# Variants of a nanobody against a bacterial Fe2+/Zn2+ uptake regulation protein

The starting design is a nanobody that sits across helices and loops of its target, a bacterial Fe2+/Zn2+ uptake regulation protein. All complexes are modelled, and all binding outcomes are predicted from them rather than measured.

Target: MQQNNLKKEVMKMTYKVEELKDYLKKHGIRPSTIRLKILQYLLENRIHPTAEDIYKSLVNDIPTLSKTSVYNTLDLFLEKGVVNTLSLKEKELRYDINTYLHGHFKCEVCGKVYDFPVTDKILEVNELEGFTIKSIDINAYGICKKCNEKIKNNKEEE

Starting nanobody: QWQLVESGGGLVQAGGSLRLSCTASGFTFGDSHVGWYRQTAGNEREWVAFITIRGTTNYADSVKGRFTISRDNAKNTVYLQMNSLKPEDTAVYYCATWKPGGPDAASWGQGTPVTVSS

Co-folded model of the target and the binder:
């Protein structure tokens, strides 16, 4: 099941308005035009956006959209479990619509963030026996495949 | 294939307590969000409480401080502890579950009736 989620194409998925409304209602959120548009953006792009990324993408379609409205909506989505945040040691938070347990890899060359699967075995830690774990964040940092290939190709040209 | 079974409903006097259970088979709740909803005759289902895959809880204003949602992974069960019950809490209570990260059709149980007498 987790592999199927991670093997899904990253391509845009189209959702009907009623599906988006029902999703918000299941999380205890009253639907609104701004809330639906932000939800739609998150679901269709799945790129771990910042609030600024979301604002820039939507402001041309919603002329009255403010940065404050975007932050308020994201705060509500975080409170109600629609999104999680990732800091990735950056100044701005990123928002992740995929709230199941998984890992994030940030390329230190291009800055792109990738999802990768983790197994429930990460939760079986003998040293934490008797502890209550409320959250787990799994972050990896390094150089992505594309950037490694560019570095390799540049060295071969020299 | 998954099934949800609610239990624990019944008749209770105002001020009393009940604990509802929602047990899943065919999947583990560790992969899913779980919510409790309630419905009175002639009305749409009303959201009551929600627990995320990571264990974060949230409650409707009408039940905050009185109701507590929790999970027991060993029993694959989610609970709704309802304290200080009021006649207004009388409803059929349903649990629902769905996978995070997108709008999927929710899976619903058959419901467990709760009656709070004054």
């Amino acid at each position: 099941m987790q592999q199927n989620n991670l093997k899904k194409e990253v391509m845009k998925m189209t959702y009907k308005v009623e599906e988006l409304k029902d999703y918000l209602k299941k999380h205890g959120i009253r639907p609104s035009t701004i809330r639906l548009k932000i939800l739609q953006y998150l679901l269709e792009n799945r790129i771990h956006p910042t609030a600024e990324d979301i604002y820039k993408s939507l402001v041309n379609d919603i002329p009255t959209l403010s940065k404050t409205s975007v932050y308020n909506t994201l705060d509500l989505f975080l409170e109600k479990g629609v999104v999680n945040t990732l800091s990735l040691k950056e100044k701005e938070l990123r928002y992740d619509i995929n709230t199941y347990l998984h890992g994030h890899f940030k390329c230190e060359v291009c800055g792109k963030v990738y999802d990768f699967p983790v197994t429930d075995k990460i939760l079986e830690v003998n040293e934490l026996e008797g502890f209550t774990i409320k959250s787990i964040d799994i972050n990896a940092y390094g150089i992505c495949k594309k950037c490694n290939e560019k570095i390799k190709n540049n060295k071969e040209e020299e | 294939q998954w099934q949800l079974v609610e239990s624990g409903g019944g008749l209770v006097q105002a001020g009393g307590s009940l604990r509802l259970s929602c047990t899943a088979s065919g999947f583990t709740f560790g992969d899913s969000h779980v919510g409790w909803y309630r419905q009175t005759a002639g009305n749409e289902r009303e959201w009551v409480a929600f627990i995320t895959i990571r264990g974060t809880t949230n409650y409707a204003d009408s039940v905050k401080g009185r109701f507590t949602i929790s999970r027991d992974n060993a029993k694959n069960t989610v609970y709704l502890q309802m304290n200080s019950l009021k006649p207004e809490d009388t409803a059929v209570y349903y649990c629902a579950t769905w996978k995070p990260g997108g709008p999927d059709a929710a899976s619903w149980g058959q419901g467990t009736p709760v009656t709070v007498s004054s």

Numbering is sequential along each chain and follows no antibody scheme. The nanobody's framework residues Y37 and W47, with F50 of CDR2 and W98 of CDR3, gather around target K26, H27 and G28. Binder I53 and P100 rest on target Y100, while binder P103 lies against target Y15, E19, Y23 and L43.

Each round mutates the reference, the best nanobody so far, and is judged against it. Mutations carry forward only when the variant becomes the new reference.

## G102V

In CDR3, G102 grazes target Y23, L43 and R46. With valine here, the design ranks lower. No reliable pose emerges, but a branched side chain may crowd the loop or restrict its backbone.

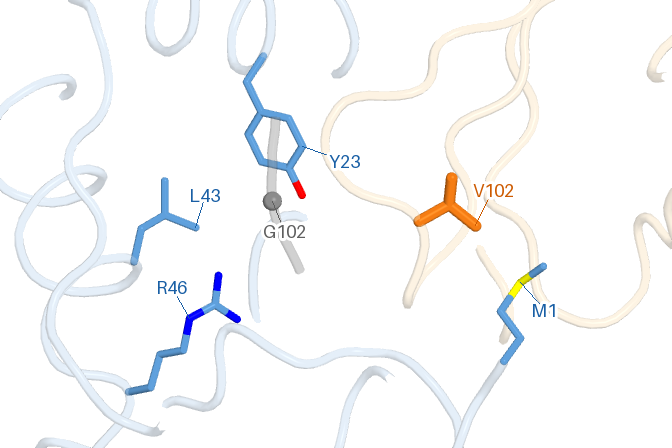
G102V is overlaid on the earlier pose near target Y23, L43 and R46, with the old side chain gray, the new one orange and target residues blue. These views use one predicted model apiece and draw its polar contacts as dashes; the discussion ignores those that don't recur across predictions.

## N58R

Binder N58, in CDR2, hydrogen-bonds to the backbone of target E79 and leans on K80. The predicted effect of arginine is negative. The pose is uncertain; a long, positive side chain may fit poorly beside the target's lysine.

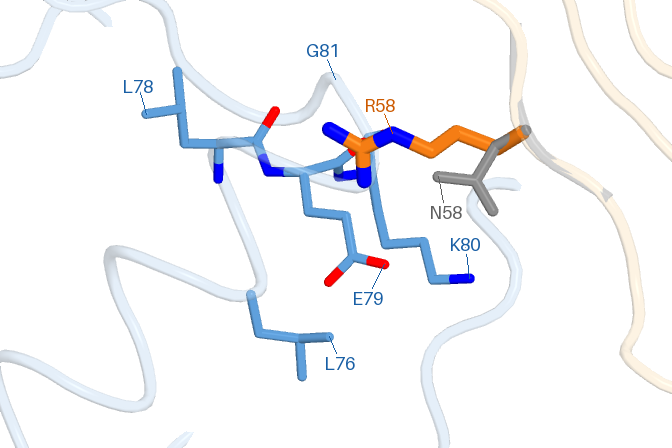
N58R is overlaid on the earlier pose near target E79 and K80.

## K99M and A106D

Within CDR3, K99 has no stable target contact and A106 only brushes target K26. Mutated together to methionine and aspartate, they give a variant that underperforms in silico. It cannot be placed reliably, and neither mutation can be singled out as the cause.

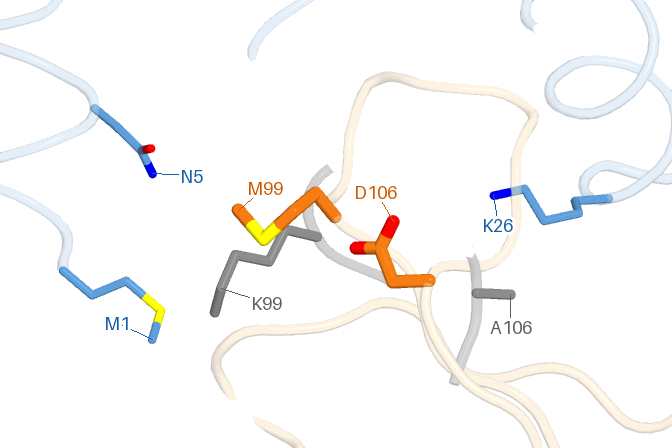
K99M and A106D are overlaid on the earlier pose with target M1, N5 and K26.

## G102T

Threonine now replaces binder G102 at its light contact with target Y23, L43 and R46. The variant is predicted to bind worse and has no dependable pose. Threonine branches at the beta carbon as valine does, which suggests that shape matters more here than polarity.

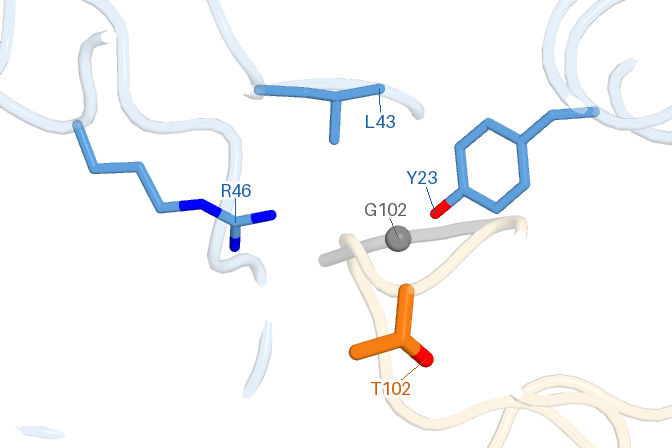
G102T appears beside target Y23, L43 and R46.

## D31G

D31 in CDR1 makes no lasting contact with the target. Changing it to glycine leaves the ranking about the same. G31 skims target Y100 and the pose shifts: binder W47 and F50 meet target K26, while binder Y37 and N58 lose their hydrogen bonds to the target backbone. These changes may offset each other.

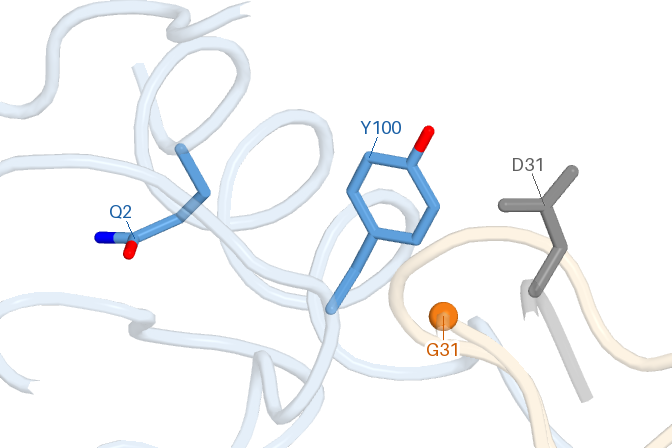
D31G is shown with target Q2 and Y100.

## D31N

The same unengaged D31 becomes asparagine. This variant ranks higher and becomes the reference. N31 lies against target Y100 and hydrogen-bonds to the backbone of L101. The pose shifts so that binder Y37 leaves target K26, binder W47 and F50 settle against that lysine, and binder N58 bonds to the backbone of target K25.

Unlike aspartate, asparagine has a side chain that can donate hydrogen bonds. Since glycine produces a partly similar shift without benefit, the new bonds plausibly contribute.

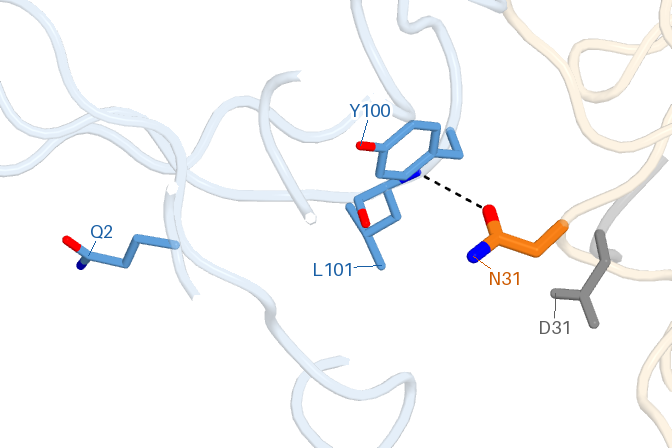
D31N is shown with target Y100 and L101.

## G102M

Binder G102, now lightly touching target Y23 and L43, is changed to methionine. The predicted effect is neutral. M102 brushes target Y23 and R46, and the backbone of binder G101 gains a hydrogen bond to target Y23, but binder N31 loses its hold on target Y100 and L101. An unbranched chain may be easier to accommodate than valine or threonine, although those were tested on a different reference.

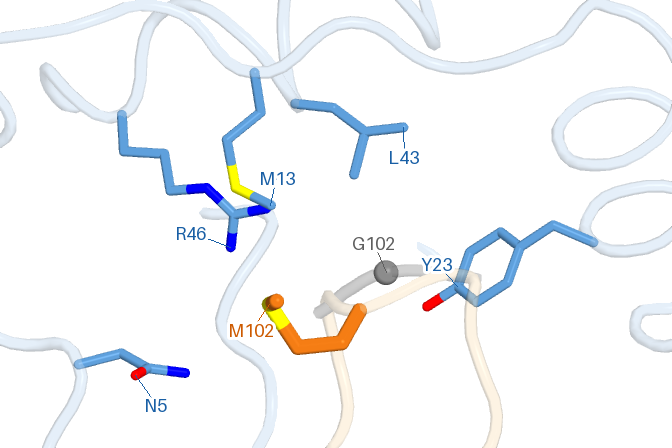
G102M appears among target Y23, L43 and R46.

## N58S

Serine shortens binder N58, which bonds to the backbone of target K25. The design ranks far lower. Its pose is unresolved, but serine may be too short to reach that backbone.

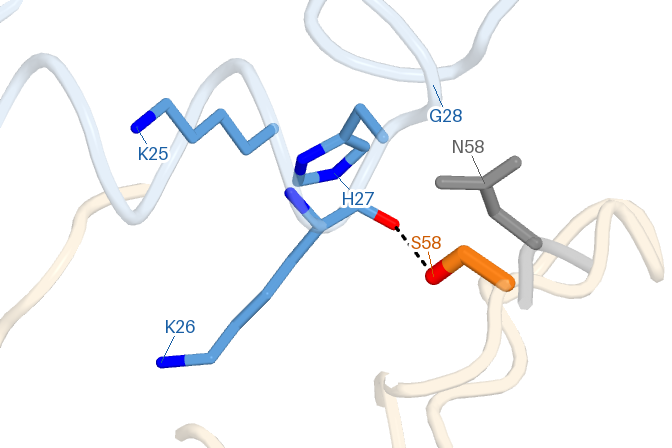
N58S is drawn beside target K25, K26, H27 and G28.

## P100G and G102S

In CDR3, P100 rests on target Y100, and G102 grazes target Y23 and L43. With glycine and serine in their respective places, the variant outperforms the reference in silico, and both mutations are kept.

G100 lightly touches target Y23 and the stretch from I97 to Y100, while S102 skims Y23. The backbone of binder G101 gains a hydrogen bond to target Y23, and binder P103 loses contact with target E19. Exchanging a rigid proline for glycine may let the loop settle differently, but the contributions of the two mutations cannot be separated.

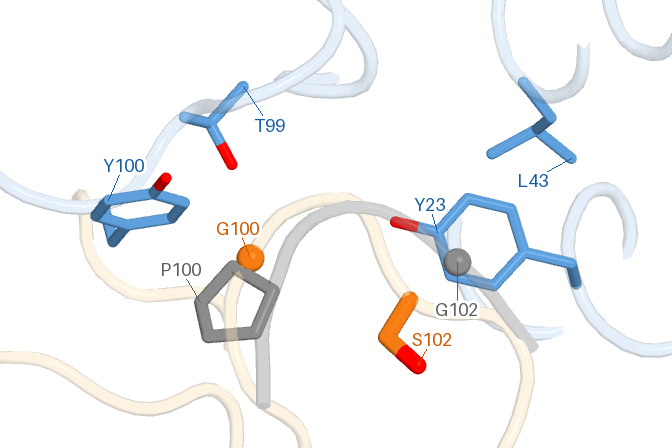
P100G and G102S are shown with target Y23, L43, T99 and Y100.

## N58Q

Binder N58 now touches target G28 as well as bonding to the K25 backbone. Glutamine, which carries the same amide one carbon farther out, is predicted to bind far worse. No trustworthy pose is found. Together with arginine and serine, this suggests that the site needs asparagine's particular reach.

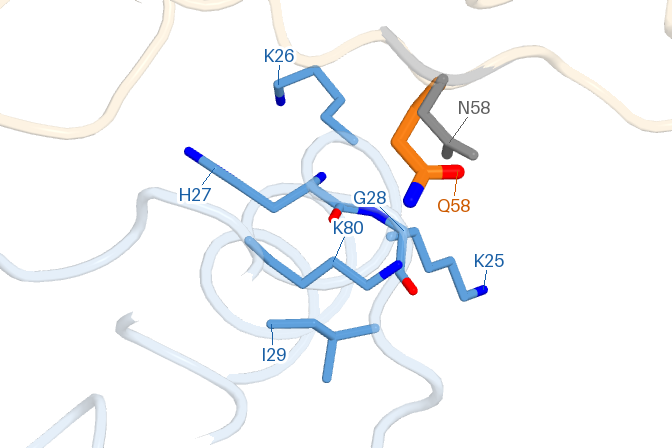
N58Q is overlaid on the earlier pose near target K25, K26, H27 and G28.

## F50R

The ring of binder F50 lies against target K26 and H27. Replacing it with arginine has a strongly negative predicted effect. In a shifted pose, R50 only grazes target K80 and G81. Binder H33 and Y37 gain hydrogen bonds, but W47 leaves target K26, and binder R54 and N58 lose their bonds to the target backbone. The ring probably helps hold the nanobody in register.

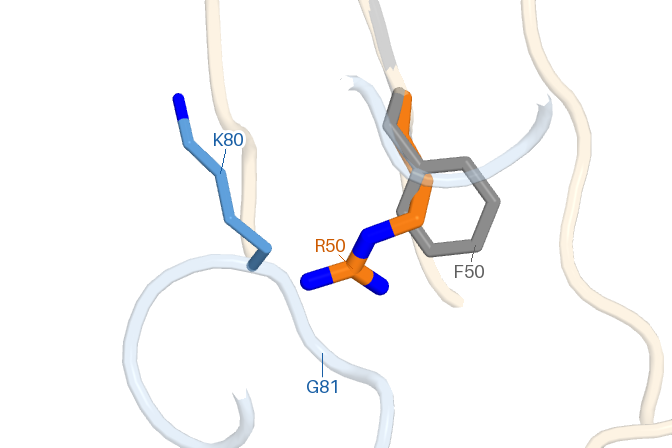
F50R appears near target K80 and G81, with the old binder overlaid on the new pose.

## R54K

R54 in CDR2 hydrogen-bonds to the backbone of target L78. A lysine here ranks about level with the reference. K54 bonds to target N84 instead, so one polar contact may substitute for the other.

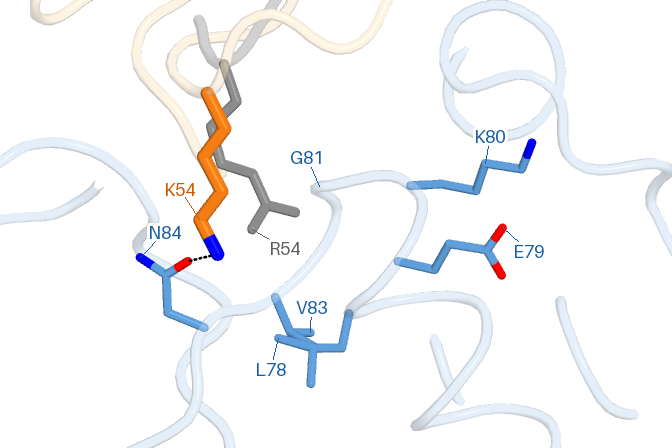
R54K is drawn with target L78, K80 and N84.

## T28E

In CDR1, T28 makes slight contact with target D120. Predicted binding is essentially unchanged with glutamate. E28 rests against D120, and repulsion between the two acids may cancel the value of closer packing.

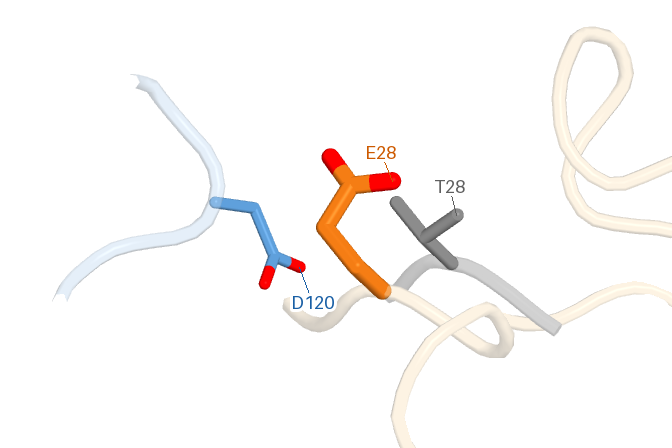
T28E is shown beside target D120.

## F50W and R54H

Tryptophan replaces binder F50, which rests on target K26 and H27, and histidine replaces binder R54, which bonds to the backbone of target L78. The pair underperforms by a wide margin in silico. W50 lies on target K80 and G81, H54 meets target I136, and binder N58 loses its contacts with target K25 and G28. Disruption of this CDR2 anchorage is a likely cause, though either mutation could be responsible.

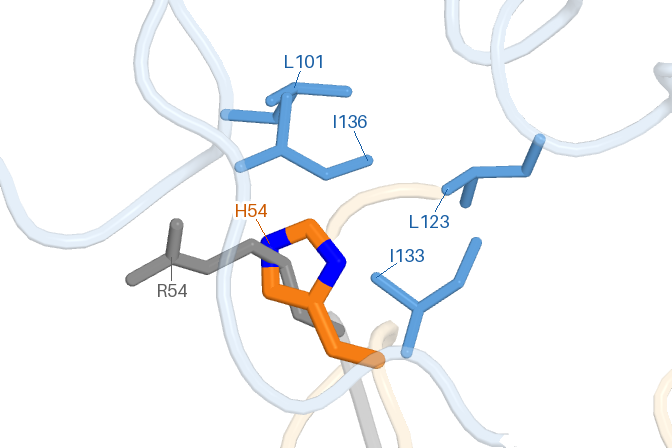
R54H appears with target L101, L123, I133 and I136, with the old binder overlaid on the new pose.

## G100S

Binder G100 skims target Y23 and I97 through Y100. Serine in its place ranks far lower and yields no reliable pose. Size alone is an unlikely explanation, because proline occupies this position in earlier references. The present loop may instead depend on a backbone conformation that favors glycine.

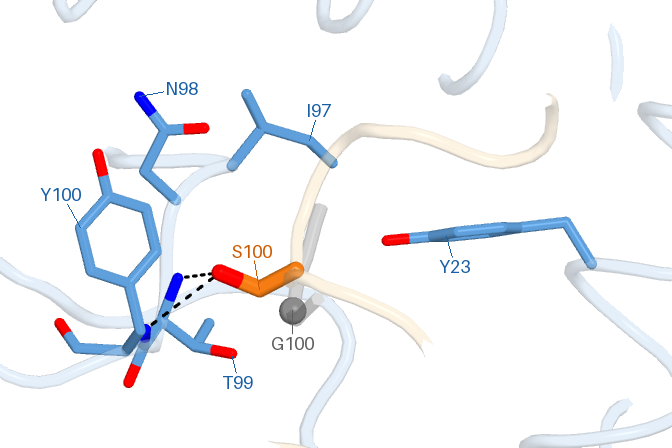
G100S is shown with target Y23 and I97 through Y100.

## N31S

Binder N31 lies against target Y100 and L101 and bonds to the L101 backbone. Serine is predicted to bind about as well. S31 only brushes target Y100, L101 and D120, so the contacts do not explain the tolerance, and asparagine's hydrogen bond appears dispensable in this background.

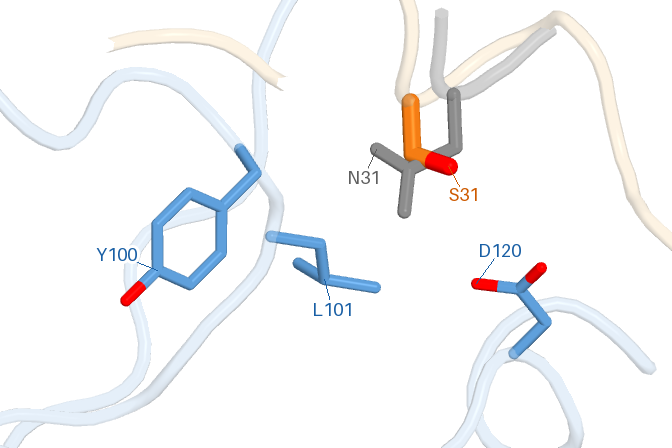
N31S is drawn with target Y100, L101 and D120.

## F29I

F29 in CDR1 has no persistent contact with the target. The predicted effect of isoleucine is positive, and the variant becomes the reference. I29 also stays off the interface, but binder T28 now rests on target D120, binder N31 hydrogen-bonds to that aspartate, and binder I53 meets target T99. The benefit is probably indirect, perhaps through a reshaping of CDR1.

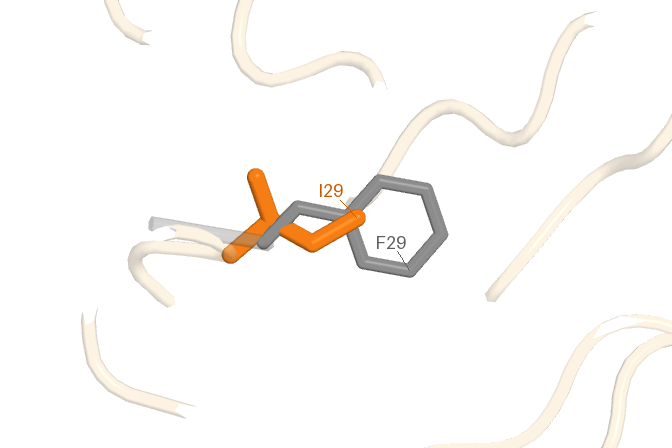
F29I is shown with no target residue near enough to draw.

## The final design and what the target favors

The best design overall carries F29I, D31N, P100G and G102S. It ranks far higher than the start, and its interface is predicted with confidence.

Final nanobody: QWQLVESGGGLVQAGGSLRLSCTASGFTIGNSHVGWYRQTAGNEREWVAFITIRGTTNYADSVKGRFTISRDNAKNTVYLQMNSLKPEDTAVYYCATWKGGSPDAASWGQGTPVTVSS

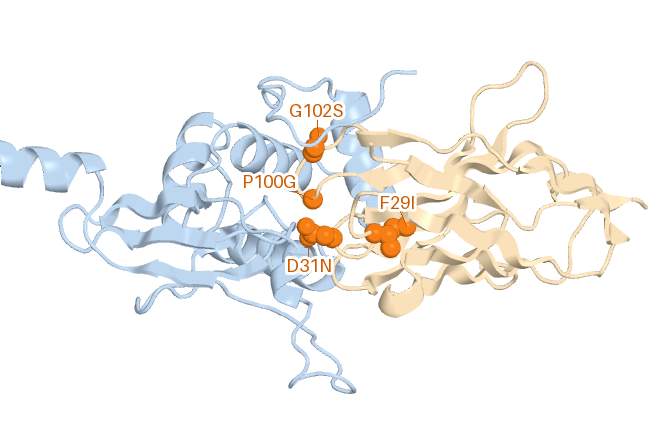
The final complex has the target in pale blue and the binder in pale orange, with side chains that differ from the start as orange spheres.

The predictions favor a firm hold on the target segment from K25 to G28. Binder W47, F50 and W98 supply aromatic surfaces against target K26, while binder N58 hydrogen-bonds to the backbone of target K25 and K26. Asparagine at 58 and phenylalanine at 50 are best retained: arginine, serine and glutamine at 58 all rank lower, as do F50R and the combination of F50W with R54H.

In CDR3, the models prefer glycine at 100 paired with serine at 102. In this loop, the backbone of binder G101 bonds to target Y23 and R46, and binder P103 fits against target Y15, Y23 and L43. Binder K99 rests on target Y100, and binder D104 forms a salt bridge with target K12, although it also lies near the like-charged E19. Serine at 100 is disfavored, as are beta-branched residues at 102, at least in the starting background.

In CDR1, the predictions favor isoleucine at 29 and a small, neutral, polar residue at 31, facing target Y100, L101 and D120. The polar contacts at binder positions 28 and 54 appear more forgiving, accepting glutamate and lysine respectively with little change in predicted binding.